The target is an ABC transporter from Sharpea azabuensis, possibly a single domain of it.

Target sequence: MARFDGTVLENICLWNSPDQNLIPSVLEDSGLKDINHIFSDGLDTMICEGGKNLSGSQKQRIAIARALYAKKAILVH

Starting nanobody, numbered sequentially along the chain: QVQLQESGGGLVQAGGSLRLSCAVSGITFSRGLMYWYRQAPGKQRELVAIIFSGGDIKYADSAKGRFTISRDNTKNTVYLQMDNLKPEDTAVYYCNAWKKLSEYWGQGTQVTVSS

Computed backbone of the complex, before any changes:
């Protein structure tokens, strides 16, 4: 899974801008509705290169959220 | 209180250069997510450039090769260097920052490029 140095929010949105109306639905659909319990600083949690600070479950949920956000961002485009 | 303040706009002849600054106060914003947008009269606001928390950068097609975004973490400031300016670059330029789904905007700085 490709990751870059940045927050959880940034790794979900990647090259698309954040959308306050879209993000909550993406979080819910990817199992991240309780994001503040899943990540120590919620969406602001920093992801380091190599992903050492993430569990396999956290990585999987980010991957799902990324795919959903990209799909929904294209539709709103 | 969090405040973003743009500066560096002004009037410049086509082909000229300007450097915009977005100073962030009220929080430590080193490595923060920051956007530059612009809005010309009667047009929709459009993305110009992004600098991500880890330092990765994205440019809009209209900005590629002419604009450079950069960051000075010691000054809590993000810059937009604009070279080879064209009249169609005339707009109010805004900086936009994100933290924990909170969105912050500056008041904007006018850039006017005359022919």
């Amino acid at each position: 899974m490709a990751r870059f140095d940045g927050t959880v929010l940034e790794n979900i949105c990647l090259w698309n801008s954040p959308d306050q109306n879209l993000i909550p639905s993406v979080l819910e659909d990817s199992g991240l509705k309780d994001i503040n319990h899943i990540f120590s600083d919620g969406l602001d949690t920093m992801i380091c290169e190599g992903g050492k600070n993430l569990s396999g479950s956290q990585k999987q949920r980010i991957a799902i959220a990324r795919a959903l956000y990209a799909k929904k961002a294209i539709l709103v485009h | 209180q969090v405040q973003l303040q743009e500066s560096g706009g002004g009037l410049v002849q086509a082909g000229g250069s300007l450097r915009l600054s977005c100073a962030v106060s009220g929080i430590t914003f080193s490595r923060g997510l920051m956007y530059w947008y612009r809005q010309a009269p009667g047009k929709q606001r459009e993305l110009v450039a992004i600098i991500f928390s880890g330092g990765d950068i994205k440019y809009a097609d209209s900005a590629k090769g002419r604009f450079t975004i950069s960051r000075d973490n010691t000054k809590n400031t993000v810059y937009l260097q604009m070279d080879n300016l064209k009249p169609e670059d005339t707009a109010v330029y805004y900086c936009n920052a994100w933290k924990k789904l909170s969105e912050y905007w500056g008041q904007g700085t006018q850039v006017t490029v005359s022919s």

All structures and changes in binding described here are computed from predicted interfaces rather than measured.

## Candidate 1: positions 35, 52 and 101

The starting nanobody, the initial baseline, has no reliably modelled binding mode and thus no assignable contacts. This candidate changes its tyrosine 35 to lysine (CDR1), phenylalanine 52 to leucine (CDR2) and leucine 101 to aspartate (CDR3). Predicted affinity is essentially unchanged, and the baseline stays. Lys35 hydrogen-bonds to target Ser17, Leu52 rests against target Glu10 and Trp15, and Asp101 grazes target Gln20, but these contacts bring no evident advantage.

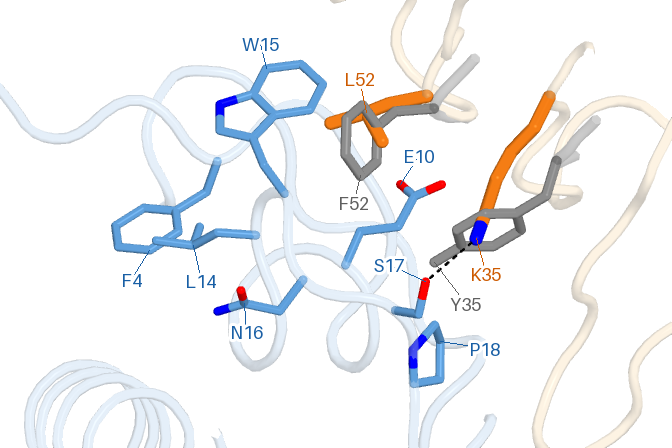
Leu52 and Lys35 with target Glu10, Trp15 and Ser17, showing old side chains in gray, new ones in orange and target residues in blue. Each close-up shows one of several predicted models, with close polar atoms joined by dashes; the description keeps to bonds found in a majority of the models.

## Candidate 2: positions 50 and 52

Two CDR2 residues without defined contacts change: isoleucine 50 to leucine and phenylalanine 52 to proline. The candidate scores below the baseline. Its placement remains uncertain, although proline, which constrains the backbone and lacks an amide hydrogen, may distort the loop.

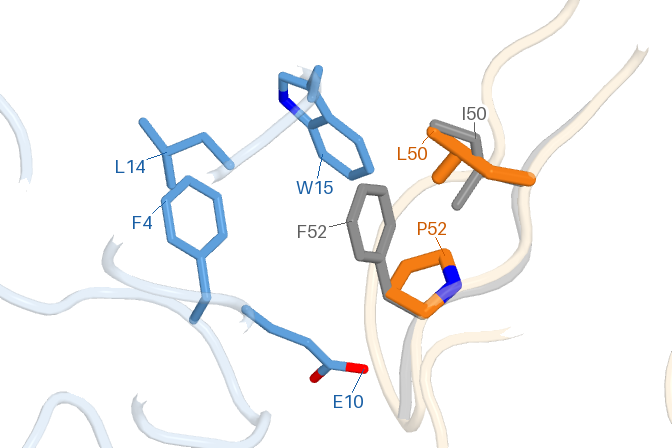
Pro52 and Leu50 with target Phe4, Glu10, Leu14 and Trp15.

## Candidate 3: positions 52, 98 and 100

Again from the unplaced starting design, phenylalanine 52 goes to tryptophan, with tryptophan 98 to leucine and lysine 100 to histidine in CDR3. The modelled interaction gets weaker. No dependable structure emerges to distinguish the effects of added bulk, a lost ring and a diminished charge.

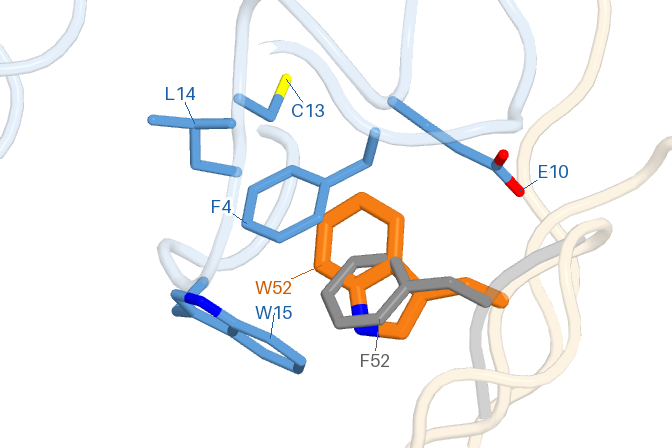
Phenylalanine 52 to tryptophan, with target Phe4, Glu10, Leu14 and Trp15.

## Candidate 4: position 56

The only substitution is aspartate 56 to asparagine, at a CDR2 position with no known partner. Predicted affinity increases, and this becomes the baseline. The nanobody now settles into a defined orientation, with Asn56 lightly touching target Phe4 and Asp5. The neutral amide keeps aspartate's shape while probably relieving repulsion from this acidic surface.

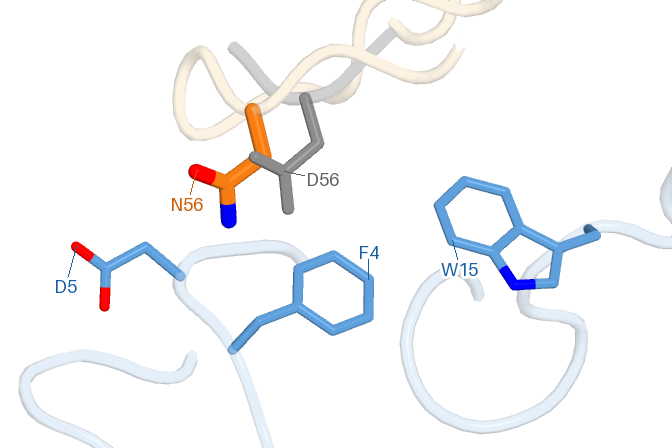
Aspartate 56 to asparagine, with target Phe4, Asp5 and Trp15.

## Candidate 5: position 32

In CDR1, glycine 32, which has no persistent target contact, is changed to arginine. The modelled interface deteriorates sharply. The binding mode becomes uncertain, perhaps because the surrounding residues in this design cannot accommodate a long side chain.

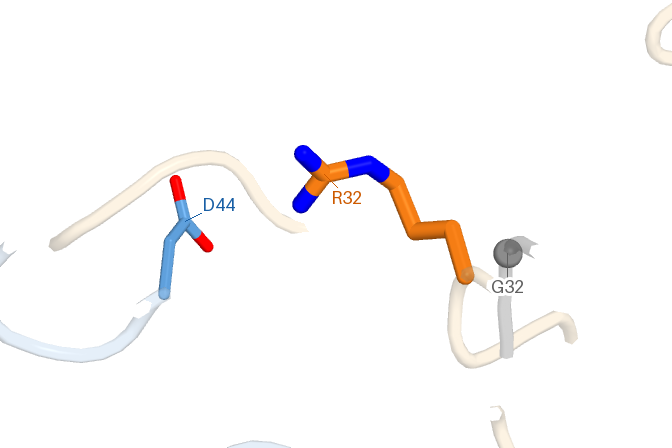
Glycine 32 to arginine, with target Asp44.

## Candidate 6: positions 32, 57 and 103

Glycine 32 to arginine is combined with isoleucine 57 to leucine (CDR2) and glutamate 103 to valine (CDR3). Of the old residues, only Glu103 reaches the target, brushing Gln20. The result is a poorer predicted binder. It too lacks a reliable orientation, suggesting that the added substitutions cannot rescue Arg32 here.

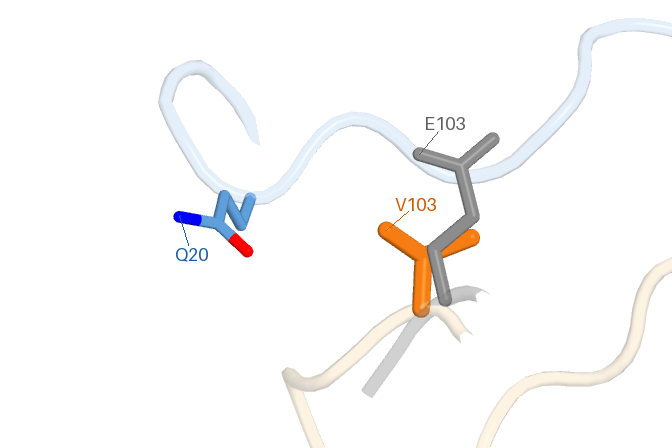
Glutamate 103 to valine, with target Gln20.

## Candidate 7: position 56

Asparagine 56, in light contact with target Phe4 and Asp5, is shortened to serine. Predicted affinity decreases. Ser56 grazes the same residues, so the contacts do not explain the loss. Neutrality alone seems insufficient, and the amide's size may also matter.

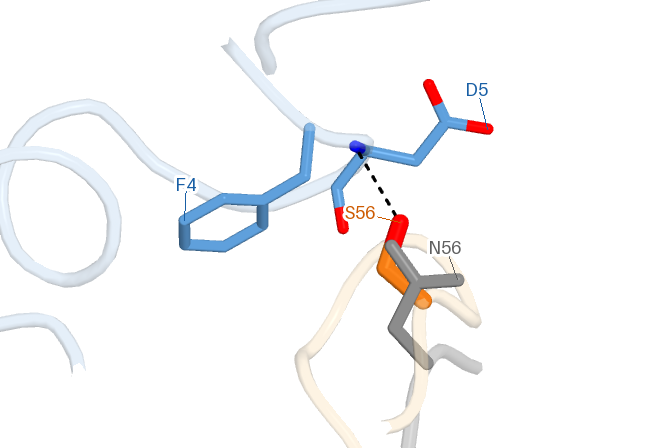
Asparagine 56 to serine, with target Phe4 and Asp5.

## Candidate 8: positions 52, 56 and 103

This candidate takes phenylalanine 52 to tyrosine, asparagine 56 to aspartate and glutamate 103 to valine. Baseline Phe52 nestles among target Phe4, Glu10, Leu14 and Trp15, while Asn56 skims target Phe4 and Asp5, and Glu103 skims target Gln20. The candidate scores below the baseline and loses its defined placement. The restored charge at 56 is a plausible cause, given candidate 4, but is not isolated.

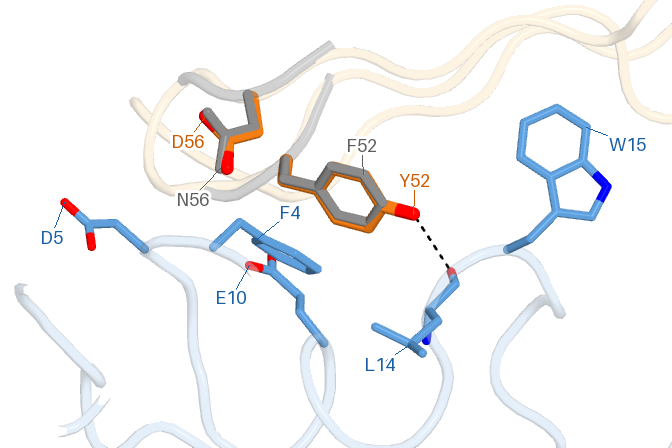
Tyr52 and Asp56 with target Phe4, Asp5, Glu10, Leu14 and Trp15.

## Candidate 9: position 31

Arginine 31 of CDR1, which only brushes target Met46, is changed to valine. The modelled interaction holds about level, and the baseline is retained. Val31 has no lasting contact, suggesting that this peripheral position contributes little.

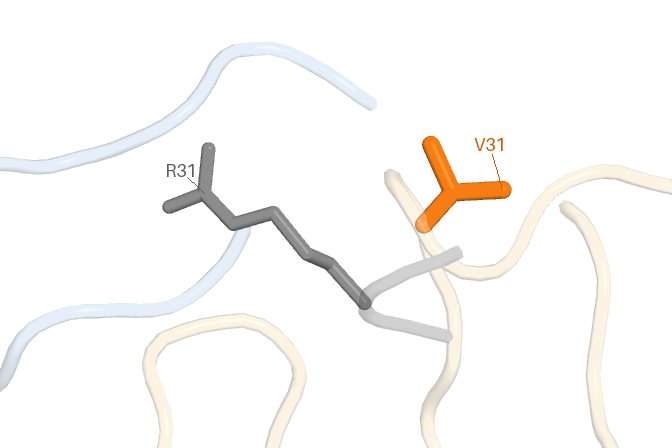
Arginine 31 to valine, with the old binder overlaid on the new pose and no target residue near enough to draw.

## Candidate 10: position 53

Serine 53 in CDR2 is changed to lysine. The serine hydrogen-bonds to target Glu10 through both backbone and side chain. Predicted affinity decreases steeply, and the nanobody can no longer be placed reliably. Although lysine complements glutamate in charge, it is probably too long to preserve this close arrangement.

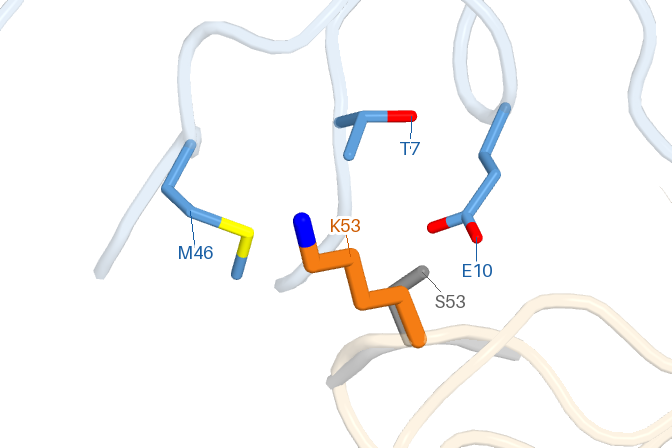
Serine 53 to lysine, with target Thr7, Glu10 and Met46.

## Candidate 11: positions 52, 53 and 102

Phenylalanine 52 goes to valine, serine 53 to glutamine and, in CDR3, serine 102 to lysine. The old residues respectively fill the patch around target Trp15, hydrogen-bond to target Glu10 and graze target Gln20. This is a much poorer predicted binder, with no settled orientation. Removing the ring and lengthening residue 53 could each disrupt the CDR2 fit, though their effects cannot be separated.

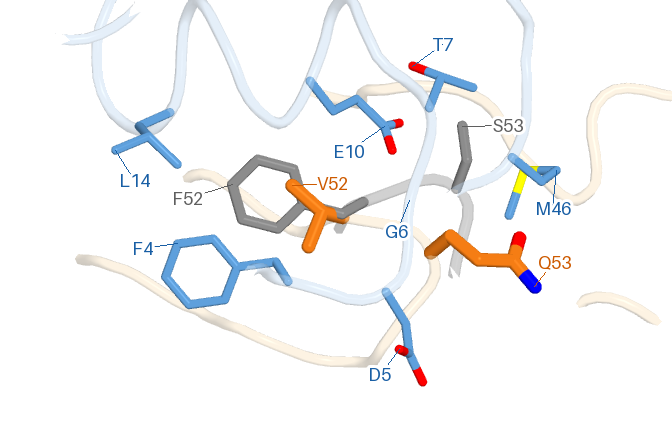
Gln53 and Val52 with target Phe4, Thr7, Glu10 and Leu14.

## Candidate 12: positions 35, 52 and 103

Here tyrosine 35 goes to isoleucine, phenylalanine 52 to tyrosine and glutamate 103 to valine. Tyr35 lies against target Ser17 and Pro18, Phe52 against target Phe4, Glu10, Leu14 and Trp15, and Glu103 just reaches target Gln20. The modelled interface improves greatly, and all three substitutions enter the baseline.

Ile35 keeps the Pro18 contact, and Val103 sits more fully against Gln20. Tyr52 still meets Phe4, Glu10 and Trp15 and adds a hydrogen bond to the backbone of Leu14. Elsewhere, binder Ile50 meets target Ser17, and binder Lys100 forms a salt bridge with target Asp41. The smaller residue 35 may allow closer seating. Tyr52 and Val103 also occur in candidate 8, so any benefit from them appears to depend on Ile35, Asn56 or both.

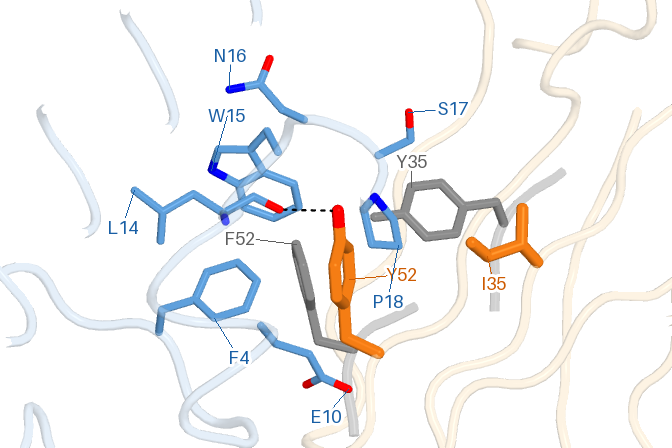
Tyr52 and Ile35 with target Phe4, Glu10, Leu14, Trp15, Ser17 and Pro18.

## Candidate 13: positions 56 and 57

Asparagine 56, now resting on target Phe4 and Trp15, is changed to aspartate, and isoleucine 57, which grazes target Trp15, to leucine. The modelled interaction gets weaker. Asp56 keeps Trp15 but loses Phe4, while Leu57 behaves much like its predecessor. Binder Leu101 also loses its backbone hydrogen bond to target Gln20 and its contact with target Ile23. Negative charge at 56 is again the likelier cause.

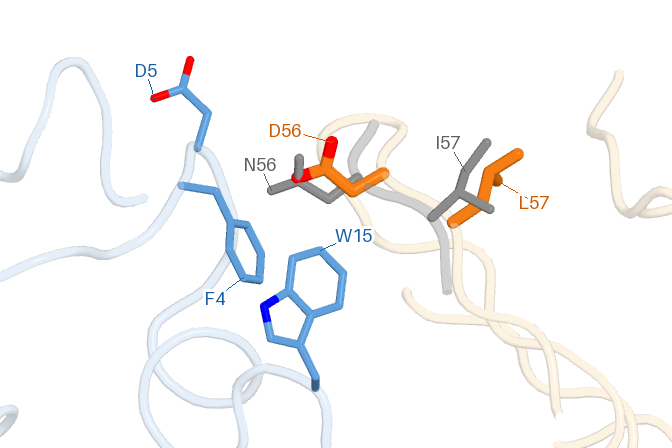
Asp56 and Leu57 with target Phe4, Asp5 and Trp15.

## Candidate 14: position 99

Lysine 99 in CDR3, which forms a salt bridge with target Asp44, is changed to alanine. The candidate scores far below the baseline. Ala99 scarcely reaches Asp44, binder Lys100 no longer lies snugly against target Asp41, and binder Leu101 releases target Gln20 and Ile23. The salt bridge probably helps anchor the whole loop.

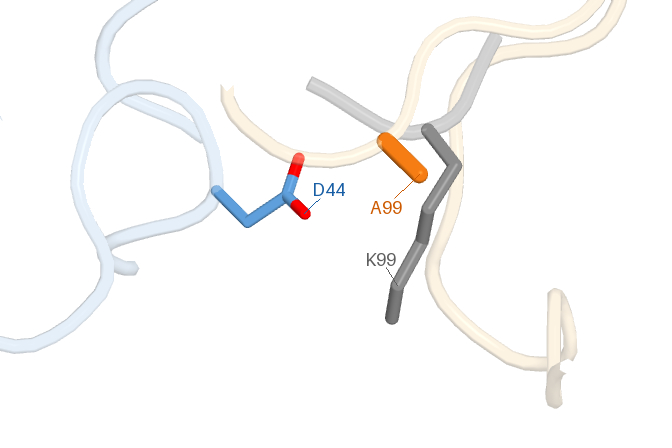
Lysine 99 to alanine, with target Asp44.

## Candidate 15: positions 31 and 58

Arginine 31, now without a stable contact, goes to asparagine, and lysine 58 in CDR2 to phenylalanine. Lys58 lies along target Trp15 and hydrogen-bonds to its backbone. Predicted affinity decreases. Asn31 remains unengaged, and Phe58 touches Trp15 but cannot supply the hydrogen bond. Binder Ile50 and Asn56 also lose target Ser17 and Trp15, respectively. Since position 31 tolerated valine, the loss of Lys58 is the more probable explanation.

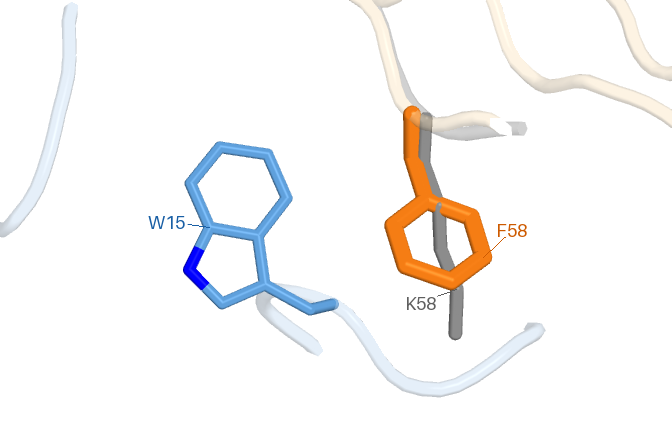
Lysine 58 to phenylalanine, with target Trp15.

## Candidate 16: positions 29 and 32

Phenylalanine 29 is changed to leucine and glycine 32 to arginine, both at CDR1 positions without persistent target contacts. The modelled interaction gets stronger, and both substitutions are kept.

Leu29 remains unengaged, whereas Arg32 forms a salt bridge with target Asp44 in place of binder Lys99. Binder Leu33 and Tyr52 gain close contact with target Leu9 and Leu14, respectively, although binder Leu101 gives up target Gln20 and Ile23. Arginine 32 lowered predicted affinity in candidate 5, so Leu29 or the substitutions from candidate 12 presumably let the loop accommodate it.

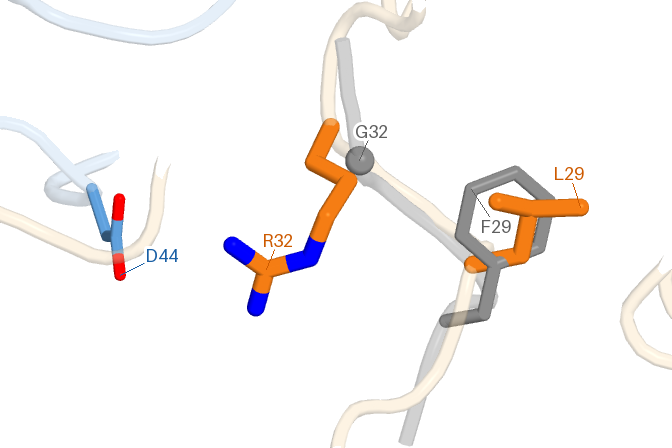
Arg32 and Leu29 with target Asp44.

## The resulting design and the target's preferences

Candidate 16 is the best design overall, a far better predicted binder than the start, with a confidently modelled interface. It carries Leu29, Arg32, Ile35, Tyr52, Asn56 and Val103.

Final sequence: QVQLQESGGGLVQAGGSLRLSCAVSGITLSRRLMIWYRQAPGKQRELVAIIYSGGNIKYADSAKGRFTISRDNTKNTVYLQMDNLKPEDTAVYYCNAWKKLSVYWGQGTQVTVSS

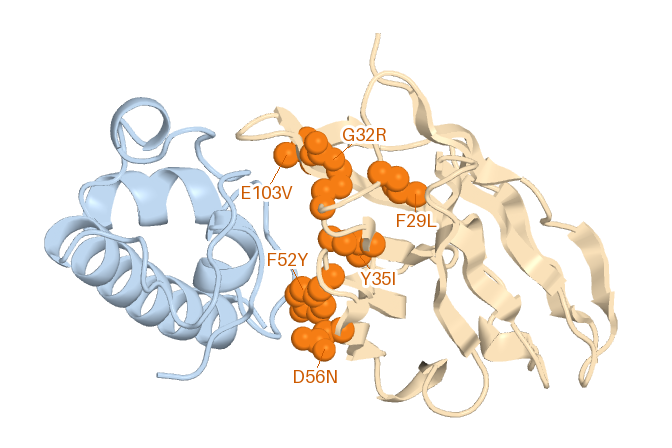
The final complex, with the target in pale blue, the binder in pale orange and side chains that differ from the start as orange spheres.

The predictions favor a closely fitted CDR2: tyrosine at 52 against target Phe4, Glu10, Leu14 and Trp15, a small serine at 53 bonded to target Glu10, and neutral asparagine at 56 and hydrogen-bonding lysine at 58 beside target Trp15. They also favor positive charge facing target Asp41 and Asp44, supplied by binder Lys100 and by Lys99 or, in a suitable background, Arg32.

Nonpolar binder residues complete the modelled interface. Leu33, Ile35, Ile50 and Trp98 cover target Leu9, Ser17 and Pro18, Leu101 meets target Leu43, and Val103 lies against target Gln20, to which framework Trp105 hydrogen-bonds. Most of these were not tested singly. The predictions argue against aspartate or serine at 56, long side chains at 53, losing the hydrogen-bond donor at 58, and removing the charge at 99 without another partner for target Asp44.